# Swapping nanobody side chains against a Pandoraea four helix bundle

The target is a four helix bundle protein from Pandoraea.

Target sequence: MKRILGEKVTQHCVDMLDLMALANASKLEARAEYIERLLTVQRTVTVLLHVGHDARYLSPKLWAESIELLGSIGKQAGGWLKSANKAPAA

Starting nanobody, numbered sequentially along the chain: QVQLQESGGGLVEAGGSLRLSCLGSGLSVSSAVIGWFRQAPGKEREFVASISARRGTTNYADSVKGRFTISRDNAKNTVYLQMSSLKPEDTAVYYCAGVWPDRGPVWGQGTQVTVSS

Backbone model:
Amino acid sequence: MKRILGEKVTQHCVDMLDLMALANASKLEARAEYIERLLTVQRTVTVLLHVGHDARYLSPKLWAESIELLGSIGKQAGGWLKSANKAPAA
Amino acid sequence: QVQLQESGGGLVEAGGSLRLSCLGSGLSVSSAVIGWFRQAPGKEREFVASISARRGTTNYADSVKGRFTISRDNAKNTVYLQMSSLKPEDTAVYYCAGVWPDRGPVWGQGTQVTVSS
Repeated sequence: MKRILGEKVTQHCVDMLDLMALANASKLEARAEYIERLLTVQRTVTVLLHVGHDARYLSPKLWAESIELLGSIGKQAGGWLKSANKAPAA
Repeated sequence: QVQLQESGGGLVEAGGSLRLSCLGSGLSVSSAVIGWFRQAPGKEREFVASISARRGTTNYADSVKGRFTISRDNAKNTVYLQMSSLKPEDTAVYYCAGVWPDRGPVWGQGTQVTVSS
């Protein structure tokens, strides 16, 4: 269980990095689509990190590395969404 | 707004002790896994300790095990890192981070700990 869950977290982290690269290279609707997929994977990883740590199925090292990546992704994705949703009522 | 704010850093002599605090606002620290991390100049940020959301199960990096203790005070919405037997290699900026089931990680801004020889 511990190794299998760790492999799933690692694969999702790779997927998030790929989606970040695609979003960065994309514009408008394509970028928005990649960001939505990125956020979906991020939510899945967040649940896995919370449950896996609580149950001790994740190594502290993998947990910590995943937290670092999620933080970076959250900052980048938040900035992209603010830019994409920039049409405030005046 | 969910925020974590570190405090308690400072200058301390080798062999000394220091307690860091991670104050949460906007969400309960008791519902998160809270971790402490540290980053020395020119190095990657590394894991120090964590405490689980419900049971309070703790984990420690090998380099601090036996010297550092993580704990939580739910009434104050605060997680602590008690540091003892401090060494110059413990010098770093210390960050707390929290993971909630329905939200991405929240990082504090860090507090400097400097251990003089």

All structures and effects below are computed predictions, plausible but untested by experiment.

## Around target H50 and H53

Round 1 tries N59Y/R103S, which is predicted to weaken binding. Binder N59 starts out hydrogen bonded to target H53 and R56, while binder R103 only grazes target T46. Tyrosine may be too long to keep those bonds, but the variant cannot be placed reliably, so the starting design remains the baseline.

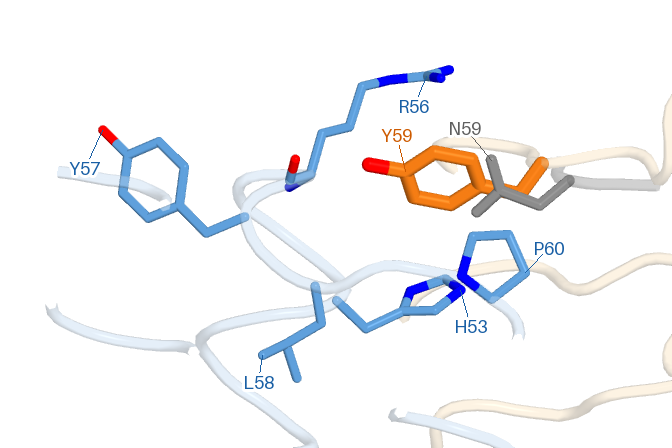
N59Y near target H53, R56 and P60, with the old side chain gray, the new one orange and target residues blue. Throughout, dashed lines are the polar contacts of just the one model drawn; only those that persist from model to model count as bonds in the text.

In round 2, V33I/W100F is predicted to be harmful and is dropped. Binder V33 rests against target H50, H53 and W63, and binder W100 brushes target T46 and H50. Both swaps are conservative, and without a dependable model of the new complex, the contacts cannot explain the loss.

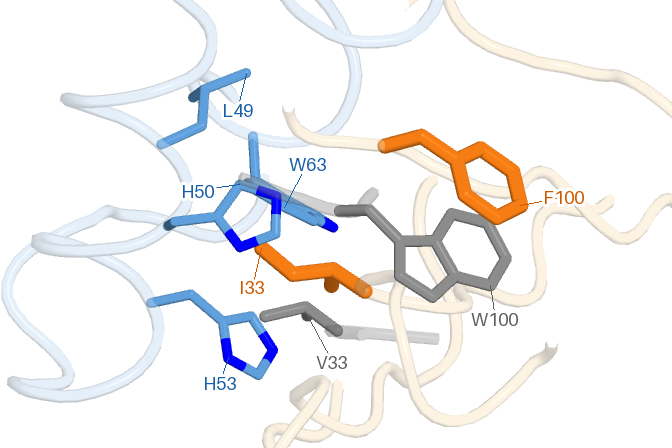
V33I/W100F with target L49, H50, H53 and W63.

## CDR3 and target I67 and L70

The round 3 variant, I51L/S52T/P105Y, is predicted to bind more weakly. Binder I51 and S52 hardly reach the target, whereas P105 sits on target I67 and L70. A tyrosine might crowd that spot, though the variant's binding position is too uncertain to tell. The baseline stands.

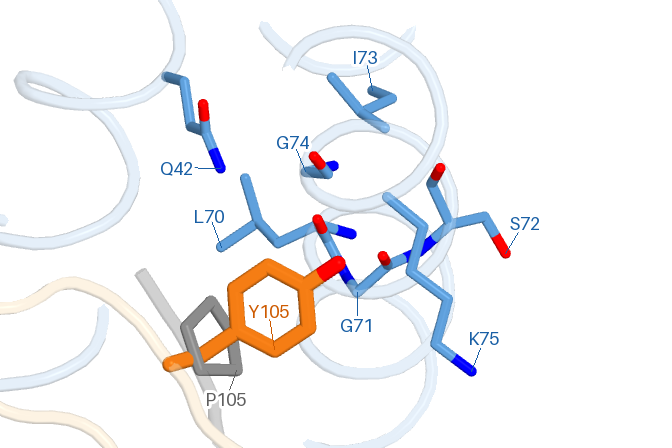
P105Y laid onto the earlier design's pose, near target L70, G71 and G74.

S31N/T57S/P105A, in round 4, is predicted to be harmless but no improvement, and is not kept. Binder A105 retains proline's contacts with target I67 and L70, suggesting that the ring is dispensable. Binder S57 loses threonine's packing against target R56, and binder position 31 still only skims target H50.

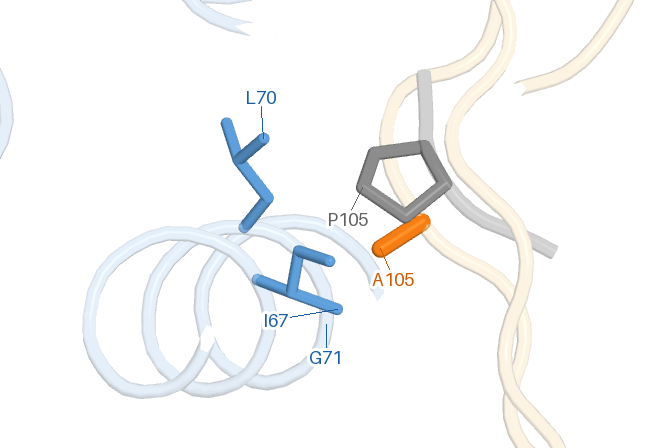
P105A beside target I67, L70 and G71.

Round 5 brings V99L/W100F/P105I, which is predicted to strengthen binding and becomes the baseline. Binder V99 meets target I67 and makes a backbone hydrogen bond to target H50. Leucine keeps both and also packs against target T46, L49 and H50, so its extra reach plausibly buries more nonpolar surface. Binder I105 still covers target I67 and L70, and binder F100 stays peripheral. Elsewhere, binder R55 and T57 gain contact with target D54. No single swap can take the credit.

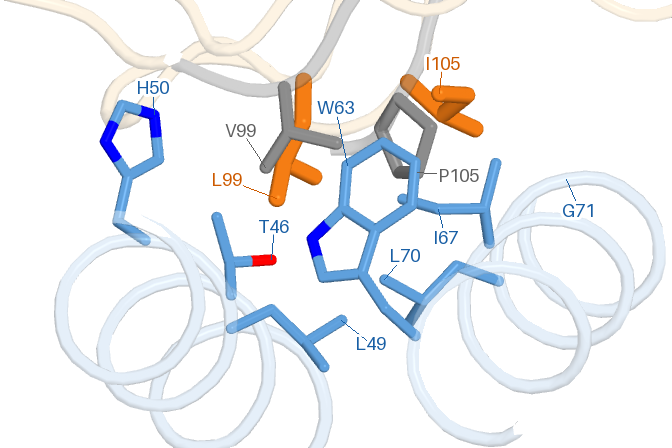
V99L/P105I among target T46, L49, H50, I67 and L70.

## The helix face from target T46 to D54

For round 6, V29D/V33I/T57V is predicted to stabilize the complex, and all three swaps carry forward. Binder V57 gives up threonine's hydrogen bond to the target D54 backbone but adds target H53 to its packing partners. Binder I33 meets the same residues as valine, perhaps more snugly, and position 29 has no lasting contact either way. V33I also appears in the round 2 loss, so its value may depend on the surrounding sequence.

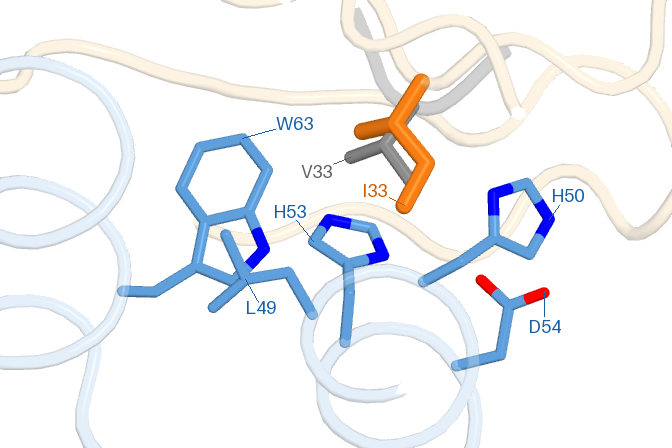
V33I against target H50, H53 and W63.

Round 7 tests L99V/F100W/I105A, which is predicted to weaken binding and is discarded. Shortening binder residue 99 releases target T46 and L49, and shortening residue 105 releases target I67 and G71. Binder position 100 is marginal with either ring, so lost hydrophobic packing is the likeliest cause.

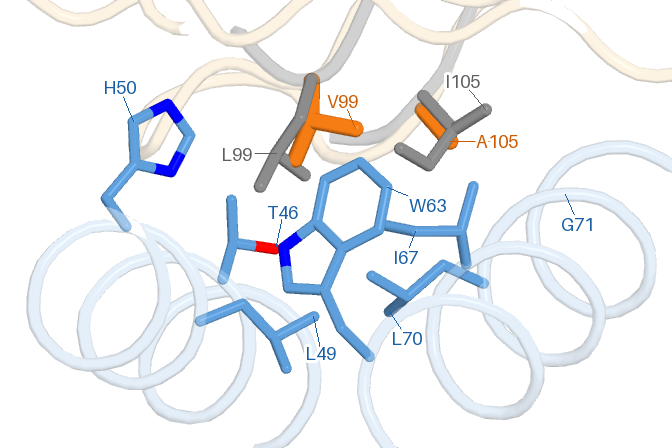
L99V/I105A with target T46, L49, I67, L70 and G71.

In round 8, I51V/S52R/N59I is predicted to destabilize the complex severely. In the baseline, which stays, binder S52 hydrogen bonds to target D54 and binder N59 to target R56. Isoleucine has no side-chain group for such a bond, and arginine may be too large for serine's site despite its complementary charge. This is only inference, as no trustworthy pose emerges.

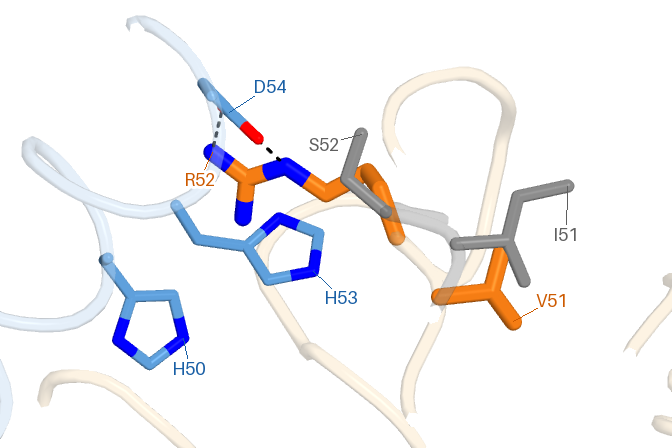
I51V/S52R near target H50, H53 and D54.

## The loop edges and neighboring packing

A53L/G104T is predicted to be helpful in round 9 and joins the baseline. Neither new side chain holds a steady contact with the target. Binder R103 now lies against target R43, which adds packing but also brings positive charges together. The contacts do not clearly explain the gain.

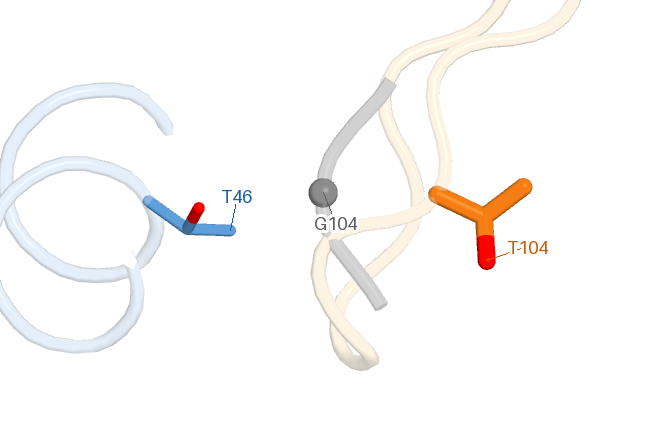
G104T with target T46.

Round 10, F100W/T104P/I105A, is predicted to weaken binding greatly and is set aside. Binder P104 picks up target G74, but binder A105 again lets go of target I67 and G71, and binder W100 stays at the fringe. Lost packing may combine with a proline-stiffened loop, although the effects cannot be separated.

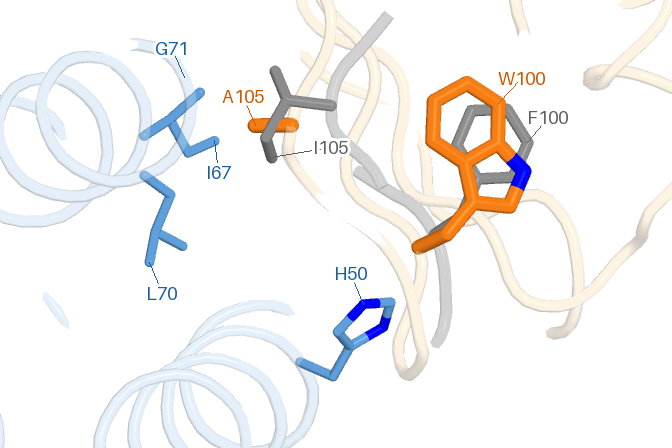
F100W/I105A beside target H50, I67, L70 and G71.

With S31D/I33V/V57T, the round 11 design is predicted to bind more weakly, so the baseline holds. Binder V33 loses isoleucine's packing against target H50, which binder D31, like serine, only brushes. Binder T57 recovers its hydrogen bond to the target D54 backbone, apparently without making up the difference.

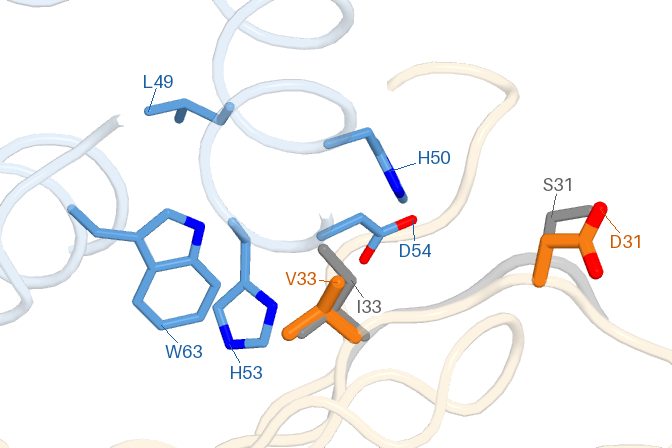
S31D/I33V near target H50, H53, D54 and W63.

Round 12's S28N/S31D is predicted to leave binding about unchanged and is not adopted. Binder position 28 stays off the target, while D31 gains a backbone hydrogen bond to target H50 with no evident benefit. Since S31D is tolerated here, the round 11 loss more likely comes from I33V, V57T or both.

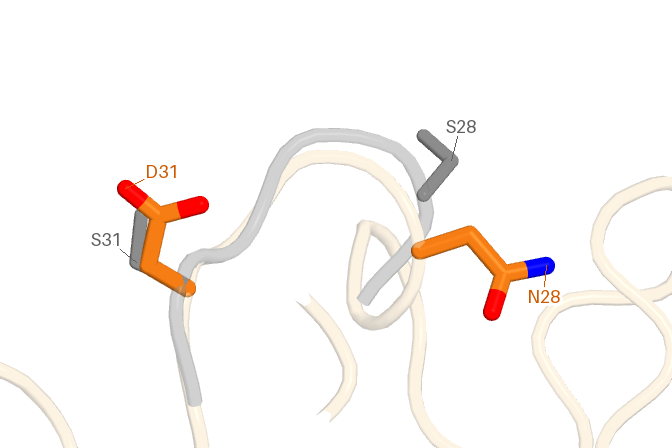
S28N/S31D, with no target residue close enough to be drawn.

## CDR2 and CDR3 across the target helices

In round 13, V57T/L99V/I105F is predicted to be very harmful and is rejected. Binder T57 and F105 touch the same target residues as their predecessors, while binder V99 gains target W63 but loses target T46 and L49. That loss echoes round 7. The rigid phenyl ring may also fit less well than isoleucine, even with the same neighbors.

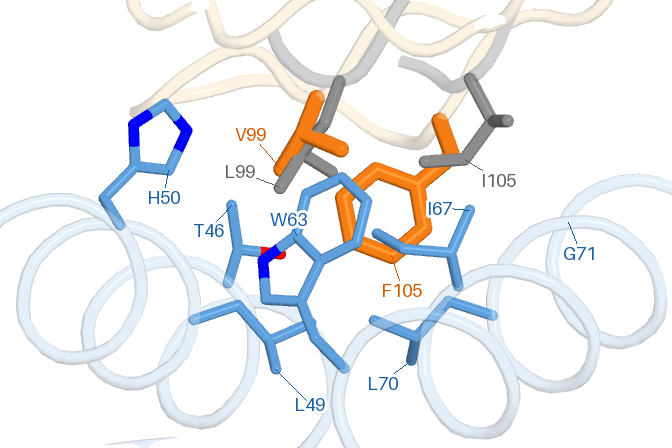
L99V/I105F among target T46, L49, W63, I67 and L70.

Round 14 introduces I51Y/N59S/P101Y, which is predicted to bind more tightly and becomes the baseline. Binder P101 leans only on target H50, whereas tyrosine reaches target V47 as well. Binder S59 gives up a hydrogen bond to target H53, binder Y51 has no steady contact, and binder T104 now meets target G74. The broader aromatic surface at 101 is a plausible source of the gain, but it is not tested alone.

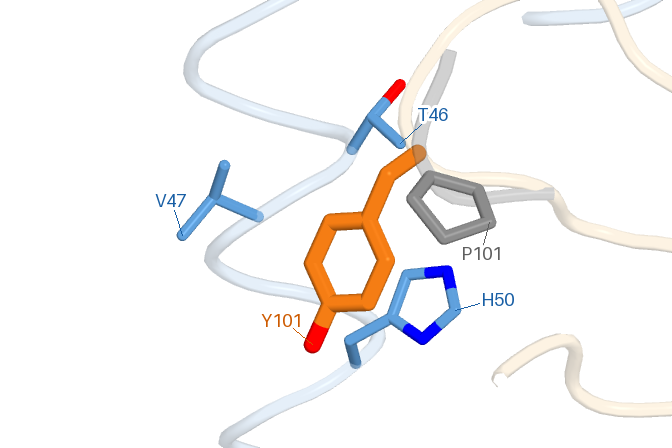
P101Y beside target T46, V47 and H50.

S52I/L99Q/T104Y is predicted to destabilize the complex sharply in round 15 and is not kept. It removes the binder hydroxyl that bonds to target D54, puts a polar amide where leucine meets target L49 and I67, and adds bulk near target G74. Any of these could matter, but the new contacts cannot be modelled with confidence.

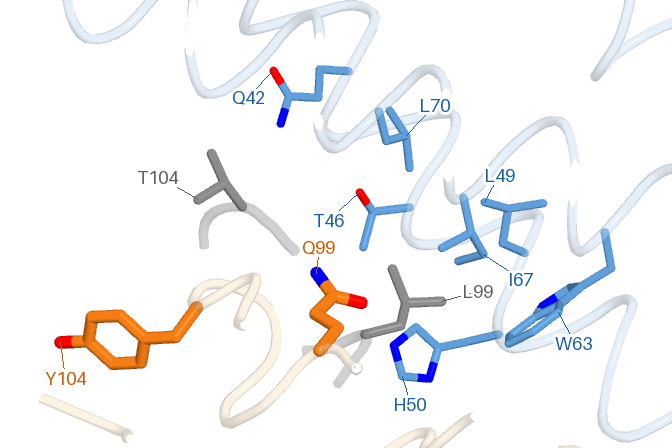
L99Q/T104Y laid onto the earlier design's pose, with target T46, L49, H50 and I67.

Round 16 tries S52K/V57T/L99W, which is predicted to weaken binding greatly, leaving the baseline in place. The variant has no reliable placement. Lysine may be too long to replace binder S52 at target D54, and tryptophan may overfill the space that binder L99 occupies between target L49 and I67.

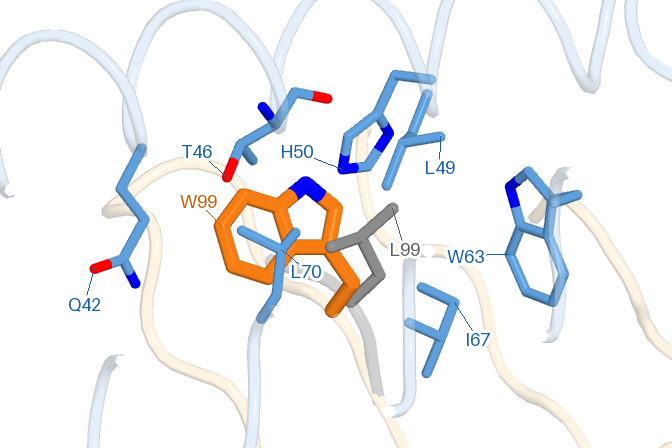
L99W laid onto the earlier design's pose, with target T46, L49, H50, W63 and I67.

## The whole interface

The best design is the one from round 14, which also carries the swaps of rounds 5, 6 and 9. It is predicted to bind far more tightly than the start, with moderate confidence in the modelled interface.

Final sequence: QVQLQESGGGLVEAGGSLRLSCLGSGLSDSSAIIGWFRQAPGKEREFVASYSLRRGVTSYADSVKGRFTISRDNAKNTVYLQMSSLKPEDTAVYYCAGLFYDRTIVWGQGTQVTVSS

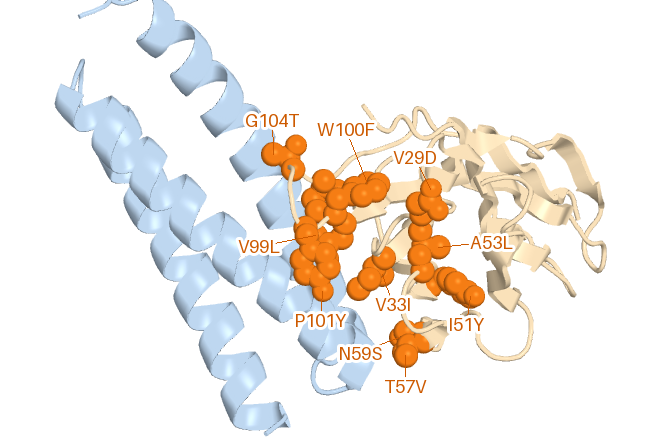
The final complex, with the target pale blue, the binder pale orange and side chains that differ from the start as orange spheres.

The predictions favor medium-sized aliphatic side chains across this target's helices: binder L99 between target T46, L49, H50 and I67, binder I105 on target I67, L70 and G71, and binder I33 on target H50, H53 and W63. Binder V57 and the aromatic Y101 extend that packing, as do the framework rings F37, F47 and W107. The swaps come in groups, so each individual preference is inferred.

The favored design also keeps polar anchors: binder S50 with target H53, binder S52 with target D54, the backbone bond between binder T58 and target R56, and a salt bridge from binder R45 to target E68. The predictions disfavor combinations that put a larger residue at binder position 52, a shorter, polar or much bulkier residue in place of L99, or alanine or an aromatic ring in place of I105.